# Side-chain swaps in a minibinder against a Nocardioides DUF7674 protein

A tryptophan on a helix near the C-terminus marks the site studied on the target, a DUF7674 domain-containing protein from Nocardioides. The site also includes threonine-bearing helices and an aspartate-rich loop. All structures were computed rather than measured, so every effect on binding is a prediction.

Target sequence: MTELDDLARELFAAVPELREAMTEAGDDPVPDPDAPTLWLGEVGGALARRAERLAPDRFGEALAVVERHLAGSDQRMRNAICTGFLEALASAVSGHRLHPSLLAEHLGPQSRAYVDAWDQHTLGRSSLDPS

Starting binder, 92 residues: MFRRRLKARRRQVRIVKNFVAFLKDFLRRRREGKRKPSKESRAFFRAKYENYLAEIVGIGRSEGLSEETEEYFVRLLRKAYKKFEEEYRKLA

Modelled complex:
Amino acid sequence: MTELDDLARELFAAVPELREAMTEAGDDPVPDPDAPTLWLGEVGGALARRAERLAPDRFGEALAVVERHLAGSDQRMRNAICTGFLEALASAVSGHRLHPSLLAEHLGPQSRAYVDAWDQHTLGRSSLDPS
Amino acid sequence: MFRRRLKARRRQVRIVKNFVAFLKDFLRRRREGKRKPSKESRAFFRAKYENYLAEIVGIGRSEGLSEETEEYFVRLLRKAYKKFEEEYRKLA
């Protein structure tokens, strides 16, 4: 999946530390065209683990890369981004591994709409709003 | 080669493990929110299931794994999904 290669290149350019985070977890930073949902979930988990140690704008740059690809990709790639990457971030928030305000501050609009829909239909409320 | 096929099988195992973990997290979120089963919420876990099913098949075919290996991992994923649906219905 050529689109996955482009996304990976842009993500690792924005957040070079992501390769190390993946390797530390035993994941392969080389994108897997046969398993985009698996790979994107692993990338999302790695980003969540590094989020609080990143320079202020790098987390936002990574989410902006994802937003551009979400907006520009076909349904297959969109599904993999949503069910892999975005759900991994949402799980990290609900599992208290990622601060909700950091995610809320930097999610792009289509990414935010997906996470809000997922939260609404699983929790009955947004995990990203202050309570 | 043999190393690539071993890596392929490891990825299929990881998919099954990640799917089981996802399903457990999904049920936890539904229980926390006291949400009843709905068509909309079913769409989320069905989409993940279909993606992972396709990925198990794609990985195996790409590296020439046997039909028996494919059937085994497909069966494991389907079994997890079916068990989850039983638990999901109990959330009423």

The binder met the target through its first two helices and the loop between them. Each mutant was built on and compared with the template, meaning the best design so far. All swaps were in the binder.

## R35Y, N51Q and E55G

R35Y, N51Q and E55G left a much weaker predicted binder, with no reliable placement on the target. In the template, loop residue Arg35 lay against target Leu123 and Gly124. On helix 2, Asn51 hydrogen-bonded to target Thr37 and Thr83, and Glu55 to the Thr37 side chain and the backbone of Thr37 and Leu38. Glycine cannot supply those side-chain bonds and tends to destabilize helices.

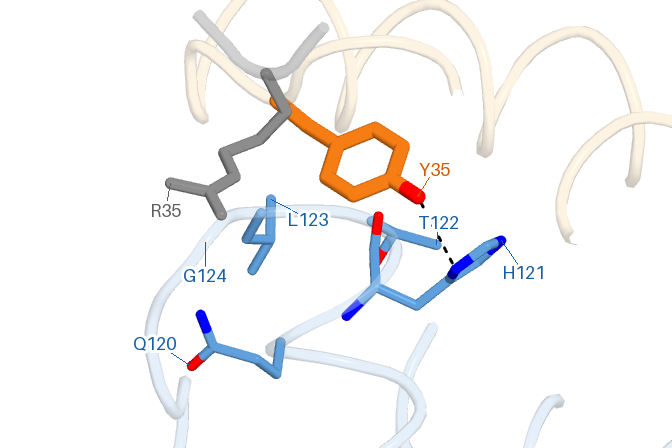
R35Y near target Thr122, Leu123 and Gly124, with the old side chain gray, the new one orange and target residues blue. Each close-up shows one of several predicted models, with close polar atoms joined by dashes; the text follows the consensus of the predictions, so the two can differ.

## F26S, F44M and E55D

With F26S, F44M and E55D, modeled binding was far weaker than in the template. On helix 1, the small, polar Ser26 lost phenylalanine's contact with target Thr122. On helix 2, Met44 still met target Tyr114, Ala117, Trp118 and His121, although without an aromatic face. The shorter Asp55 kept the backbone bonds but lost target Pro36 and the bond to the Thr37 side chain.

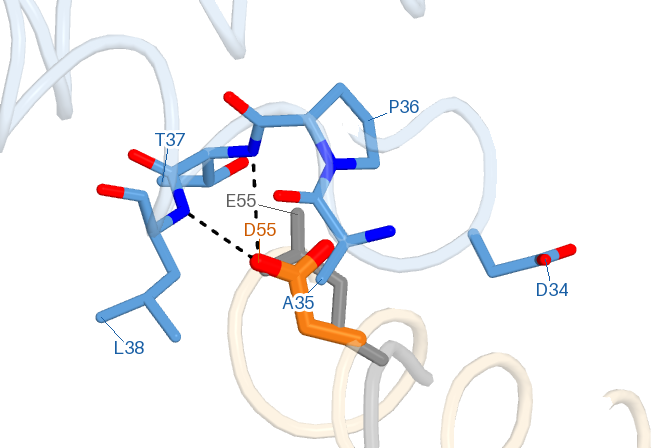
E55D beside target Pro36, Thr37 and Leu38.

## R29H, A47H and E55Q

R29H, A47H and E55Q sharply weakened predicted binding, and the docking became uncertain. Arg29 on helix 1 had formed a salt bridge with target Asp119, hydrogen-bonded to Ser94 and Thr122, and rested against Trp118 and Leu123. Histidine, shorter and mostly neutral, probably could not do all this. Gln55 removed a charge, while His47 added bulk where alanine had only grazed target Thr83.

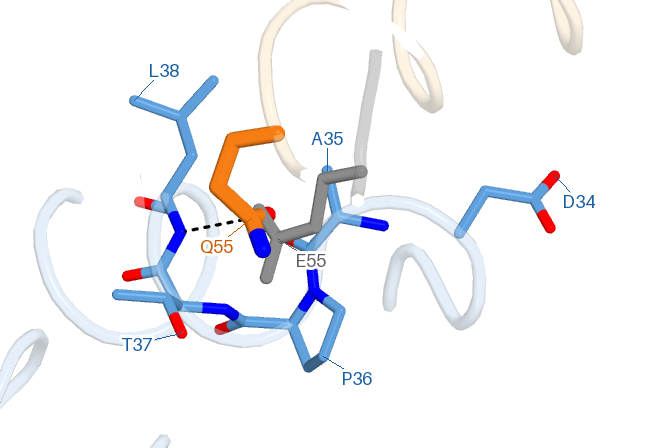
E55Q beside target Ala35, Thr37 and Leu38.

## R14Y, E32S and F44L

R14Y, E32S and F44L gave a far poorer predicted binder, whose position could not be established. Two salt-bridging residues on helix 1 were removed: Arg14, paired with target Asp27 and Glu42, and Glu32, paired with target Arg125. Leu44 also offered less surface than phenylalanine to the aromatic patch around target Trp118.

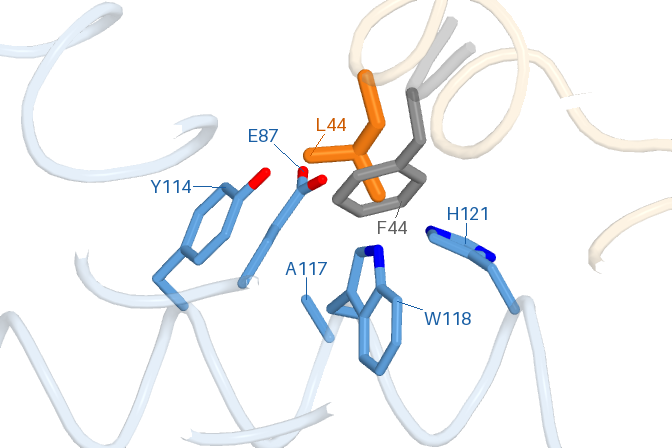
F44L near target Tyr114, Trp118 and His121.

## R11H, G33N and E55Y

In the R11H, G33N and E55Y mutant, computed binding was much weaker, and no dependable complex emerged. His11 on helix 1 replaced an arginine that had paired with target Asp32, and Asn33 replaced a glycine that only brushed target Leu123. Tyr55 brought a bulky ring to a spot where a carboxylate had bonded to the target backbone.

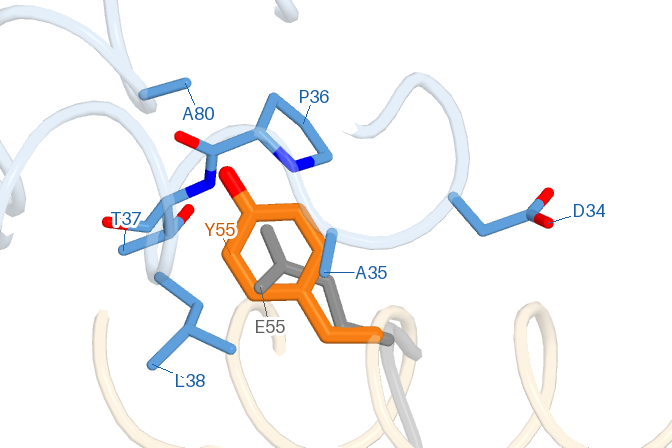
E55Y laid onto the earlier design's pose, near target Pro36, Thr37 and Leu38.

## I15L, R29Y and Y52T

I15L, R29Y and Y52T greatly reduced predicted binding and left the pose unresolved. Ile15 on helix 1 and Tyr52 on helix 2 had both touched target Leu38, so the swaps reshaped or shrank its nonpolar cover. Tyr29 lacked the charge that had paired with target Asp119.

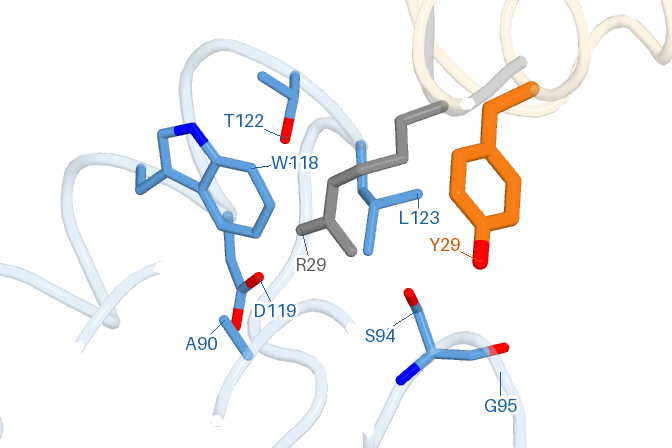
R29Y laid onto the earlier design's pose, near target Ser94, Trp118 and Asp119.

## I15V, A47R and K48I

I15V, A47R and K48I left the binder far weaker in the model. Val15 still touched target Leu38, and Arg47 only skimmed target Asn79, Thr83 and Tyr114. On helix 2, Ile48 stayed against target Thr83 but lacked lysine's hydrogen bond to that backbone and its salt bridge with Glu87. Losing the charged amine was a plausible cause, though it was not tested alone.

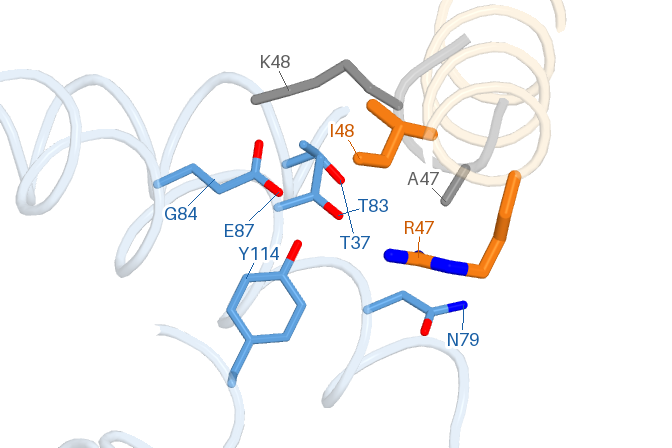
K48I and A47R near target Asn79, Thr83 and Glu87.

## I15Y, E55Q and I59R

With I15Y, E55Q and I59R, predicted binding was weaker than in the template, and the binder shifted. Tyr15 remained against target Leu38, and Arg59 on helix 2 exchanged isoleucine's contact with target Ala35 for a hydrogen bond to the Asp34 backbone. Gln55 held no lasting contact. Target Thr37 and Leu38 lie near the start of a helix, where exposed backbone NH groups would be expected to prefer a carboxylate to a neutral amide.

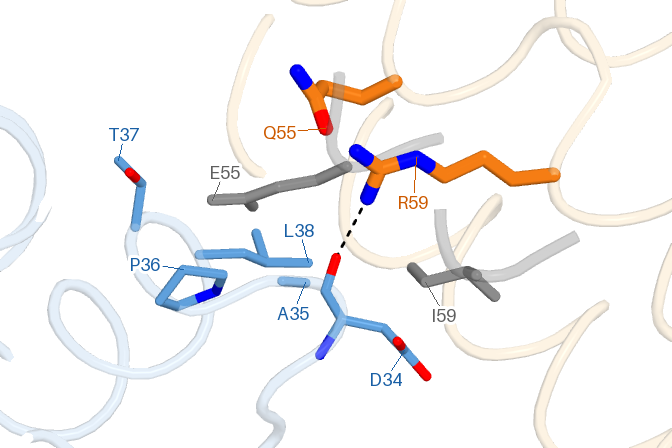
E55Q and I59R near target Asp34, Ala35, Thr37 and Leu38.

## R29M, F44L and E55H

R29M, F44L and E55H severely weakened computed binding, and no trustworthy arrangement was found. The swaps removed the positive charge facing target Asp119, the ring facing Trp118 and the carboxylate facing Thr37. Their separate costs could not be judged.

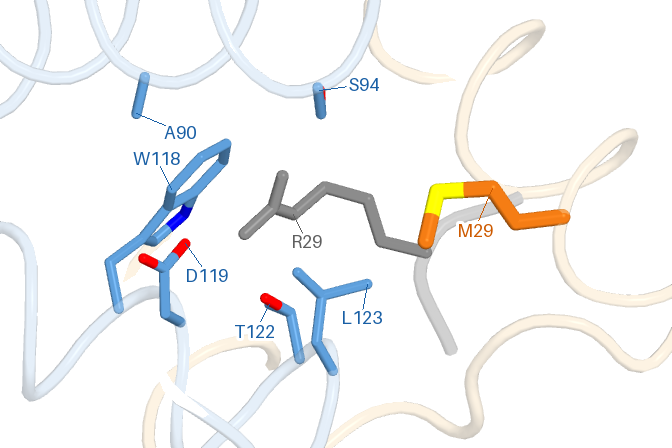
R29M laid onto the earlier design's pose, near target Ser94, Asp119 and Thr122.

## E40Q, K48L and E55A

E40Q, K48L and E55A produced a much weaker predicted binder with no settled binding mode. Gln40 was a conservative change on helix 2, next to target His121. Leu48 and Ala55, however, had no polar groups to replace the bonds to target Thr83, Glu87, Thr37 and Leu38.

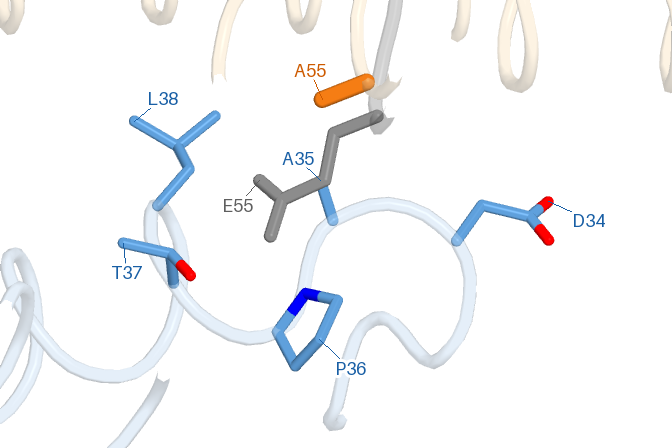
E55A beside target Pro36, Thr37 and Leu38.

## R14Q, F22L and F44A

In the R14Q, F22L and F44A mutant, modeled binding fell far below the template's, and the pose moved. Gln14 touched target Leu38 but lost the salt bridges to Asp27 and Glu42. Leu22 on helix 1 still met target Trp118, while Ala44 no longer reached target Ala117 or His121. Binder Arg29 also lost target Trp118 and Asp119, suggesting that the smaller side chains unsettled the whole patch.

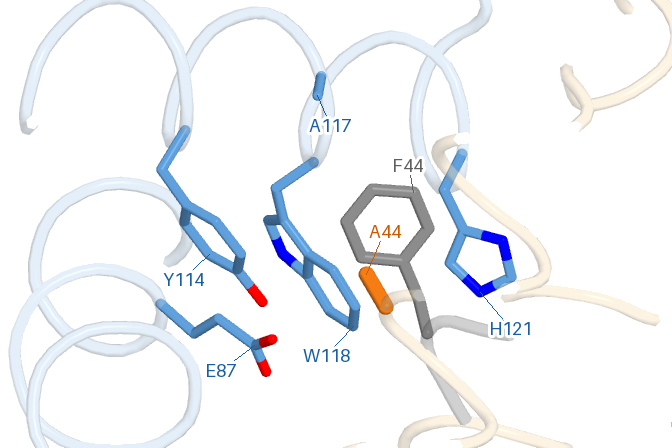
F44A near target Ala117, Trp118 and His121.

## K7R, R35L and I59V

K7R, R35L and I59V improved predicted binding, and this mutant became the template. Leu35 kept the loop's contacts with target Leu123 and Gly124 and added Thr122. A nonpolar side chain may have suited this surface better than a positive one close to target Arg125. Val59 touched target Asp34 instead of Ala35, and position 7 on helix 1 made no persistent contact before or after.

The gain came although binder Arg14 lost its bonds to target Gly26 and Asp27, and it could not be assigned to one swap. In the new template, binder Arg28 on helix 1 hydrogen-bonded to target Ser94.

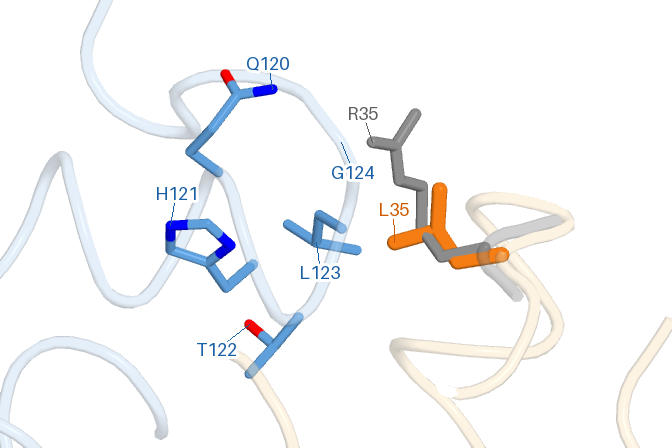
R35L near target Thr122, Leu123 and Gly124.

## E40P, N51S and E55D

E40P, N51S and E55D left a far weaker predicted binder. Pro40 still touched target His121. Ser51 bonded to target Thr37 but no longer to Thr83, and Asp55 kept the hydrogen bonds while losing target Pro36. Binder Glu32 lost its salt bridge with target Arg125, and Leu35 left target Leu123. The rigid proline may have disturbed the neighboring binder loop.

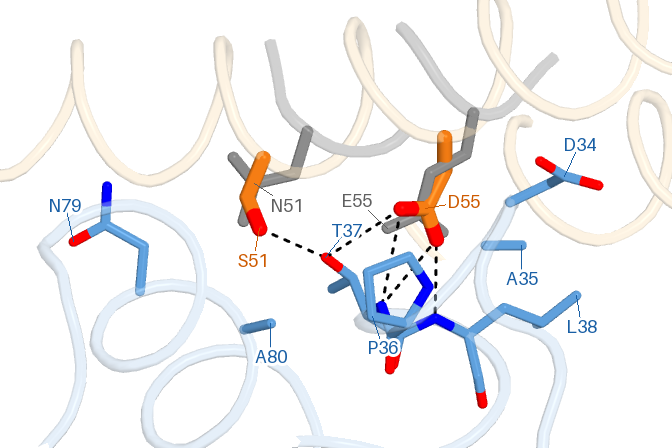
E55D and N51S near target Pro36, Thr37 and Leu38.

## N18A, R30L and E55D

With N18A, R30L and E55D, computed binding was weaker than in the template. Position 18 on helix 1 was marginal to the interface before and after. On the same helix, Leu30 stayed against target Thr122 but lost arginine's bond to the His121 backbone. Asp55 gained a salt bridge with target Arg76 while giving up Pro36 and the Thr37 side-chain bond. Binder Phe26 and Phe44 also lost contact with target Thr122 and Ala117, respectively.

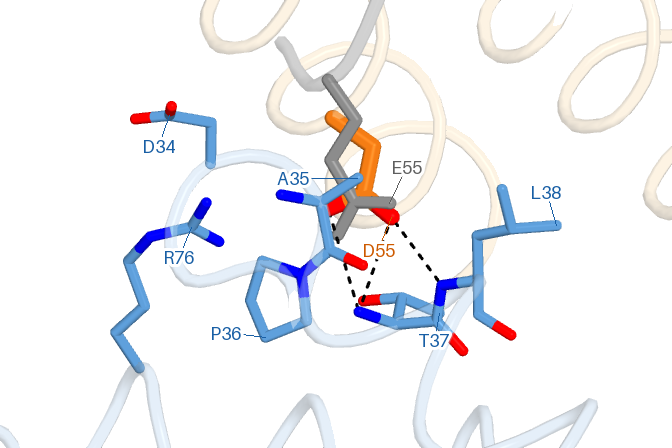
E55D near target Thr37, Leu38 and Arg76.

## A47L, N51S and E55D

A47L, N51S and E55D had essentially no effect on predicted binding, and the template was kept. Leu47 filled space against target Asn79 and Thr83 that alanine had scarcely reached. Ser51 touched target Thr37 without asparagine's hydrogen bonds, and Asp55 held the backbone of target Thr37 and Leu38 and paired with Arg76. The added packing may have offset the lost bonds, and aspartate appeared tolerable in this setting.

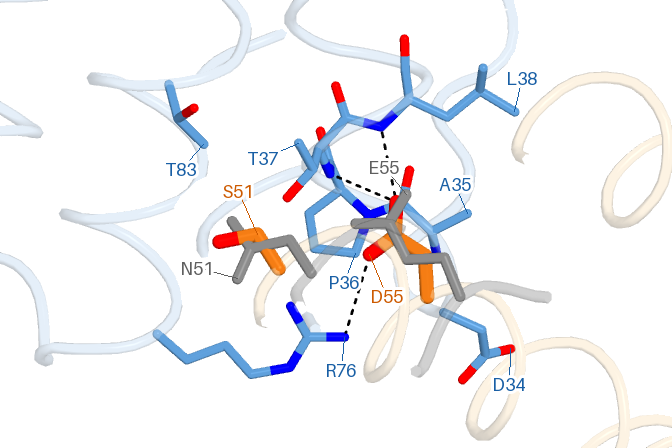
E55D and N51S near target Thr37, Arg76 and Thr83.

## R28A, S41N and E55D

R28A, S41N and E55D made for a much weaker binder in the prediction. Ala28 lost the bond to target Ser94, while Asn41 on helix 2 gained one to target His121. Asp55 kept its backbone bonds but neither bonded to the side chain of target Thr37 nor paired with Arg76. These modest changes did not clearly explain so large a drop.

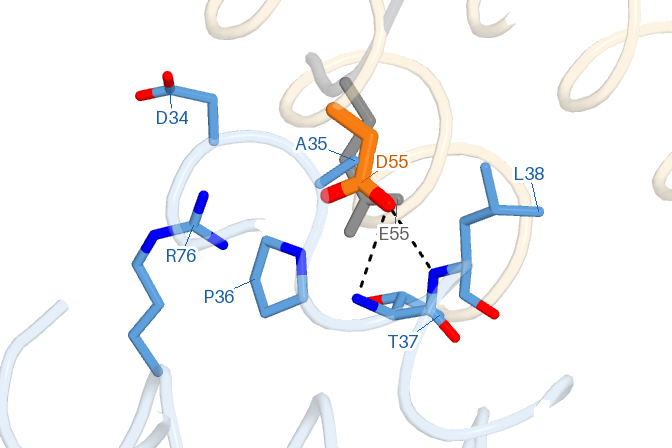
E55D beside target Thr37, Leu38 and Arg76.

## R28M, R30K and E55I

In the R28M, R30K and E55I mutant, predicted binding was far weaker. Met28 touched target Ser94 without bonding to it, and Lys30 kept the bond to target His121 but lost the main-chain bond with Thr122. The nonpolar Ile55 made no stable contact. Binder Phe44 and Lys48 also lost contacts, suggesting that helix 2 had loosened.

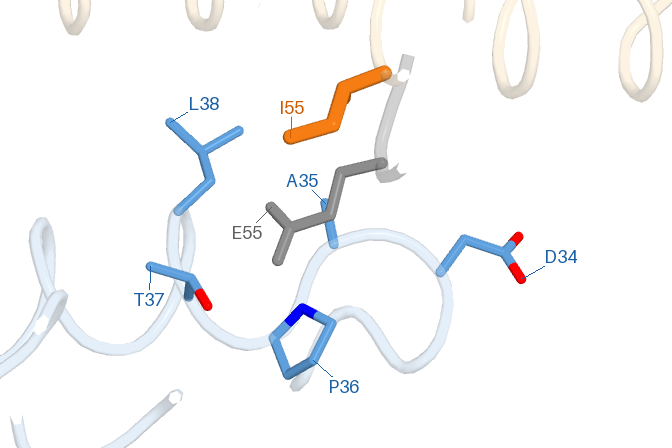
E55I near target Ala35, Thr37 and Leu38.

## R14I, R29M and E32W

R14I, R29M and E32W greatly weakened modeled binding. Ile14 traded a salt bridge with target Glu42 for contact with Leu38. Met29 still lay against target Thr122 and Leu123 but lost Trp118, the hydrogen bonds and the pairing with Asp119. Trp32 lost the salt bridge with target Arg125 and found no regular partner. Nonpolar bulk apparently could not replace these charge pairs.

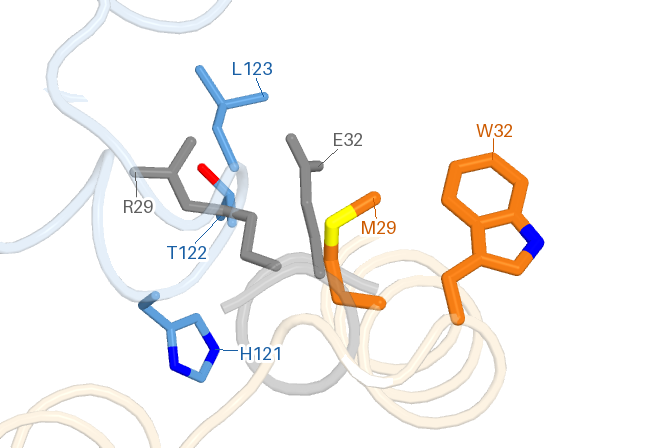
R29M and E32W near target His121, Thr122 and Leu123, with the old binder laid onto the new pose.

## R30V, A47L and N51S

R30V, A47L and N51S left a stronger predicted binder, which became the template. Val30 kept the main-chain bond and contact with target Thr122. It gave up arginine's bond to the backbone of target His121, but binder Ser41 now bonded to that backbone. Leu47 again lay against target Asn79 and Thr83, Ser51 touched Thr37, and binder Arg14 regained target Asp27.

The same Leu47 and Ser51 had only matched the template when combined with Asp55 and Arg30. The advantage therefore seemed to come from retaining Glu55, introducing Val30, or both.

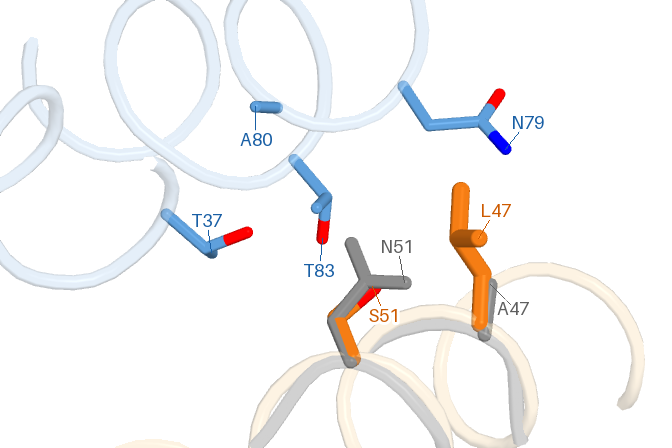
N51S and A47L near target Thr37, Asn79 and Thr83.

## The final design and what the target favors

The best design carried K7R, R30V, R35L, A47L, N51S and I59V. It was predicted to bind better than the starting binder, with a confidently modeled interface.

Final sequence: MFRRRLRARRRQVRIVKNFVAFLKDFLRRVREGKLKPSKESRAFFRLKYESYLAEIVGVGRSEGLSEETEEYFVRLLRKAYKKFEEEYRKLA

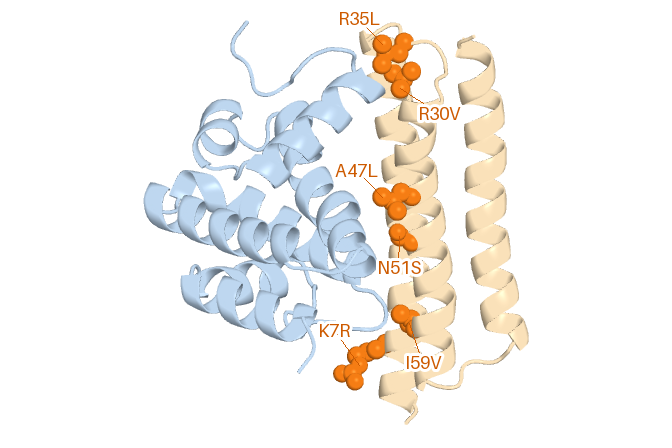
The whole final complex, with the target pale blue, the binder pale orange and side chains that differ from the start as orange spheres.

Because swaps were always combined, preferences at single positions remain inferences. The predictions favored a carboxylate at binder position 55, preferably glutamate, facing the backbone of target Thr37 and Leu38. Around target Trp118, they favored phenylalanines at 22, 26 and 44, along with Arg29 reaching target Asp119, Ser94 and Thr122. Complementary charges completed the interface: binder Arg11 with target Asp32, Arg14 with Asp27 and Glu42, Lys48 with Glu87, and Glu32 with Arg125.

Compact nonpolar side chains suited the margins, with binder Val30 and Leu35 near target Thr122, Leu47 against Asn79 and Thr83, and Val59 by Asp34. Serine sufficed at 51. The predictions argued against neutralizing binder positions 14, 29, 48 or 55, replacing Phe44, or placing proline at 40.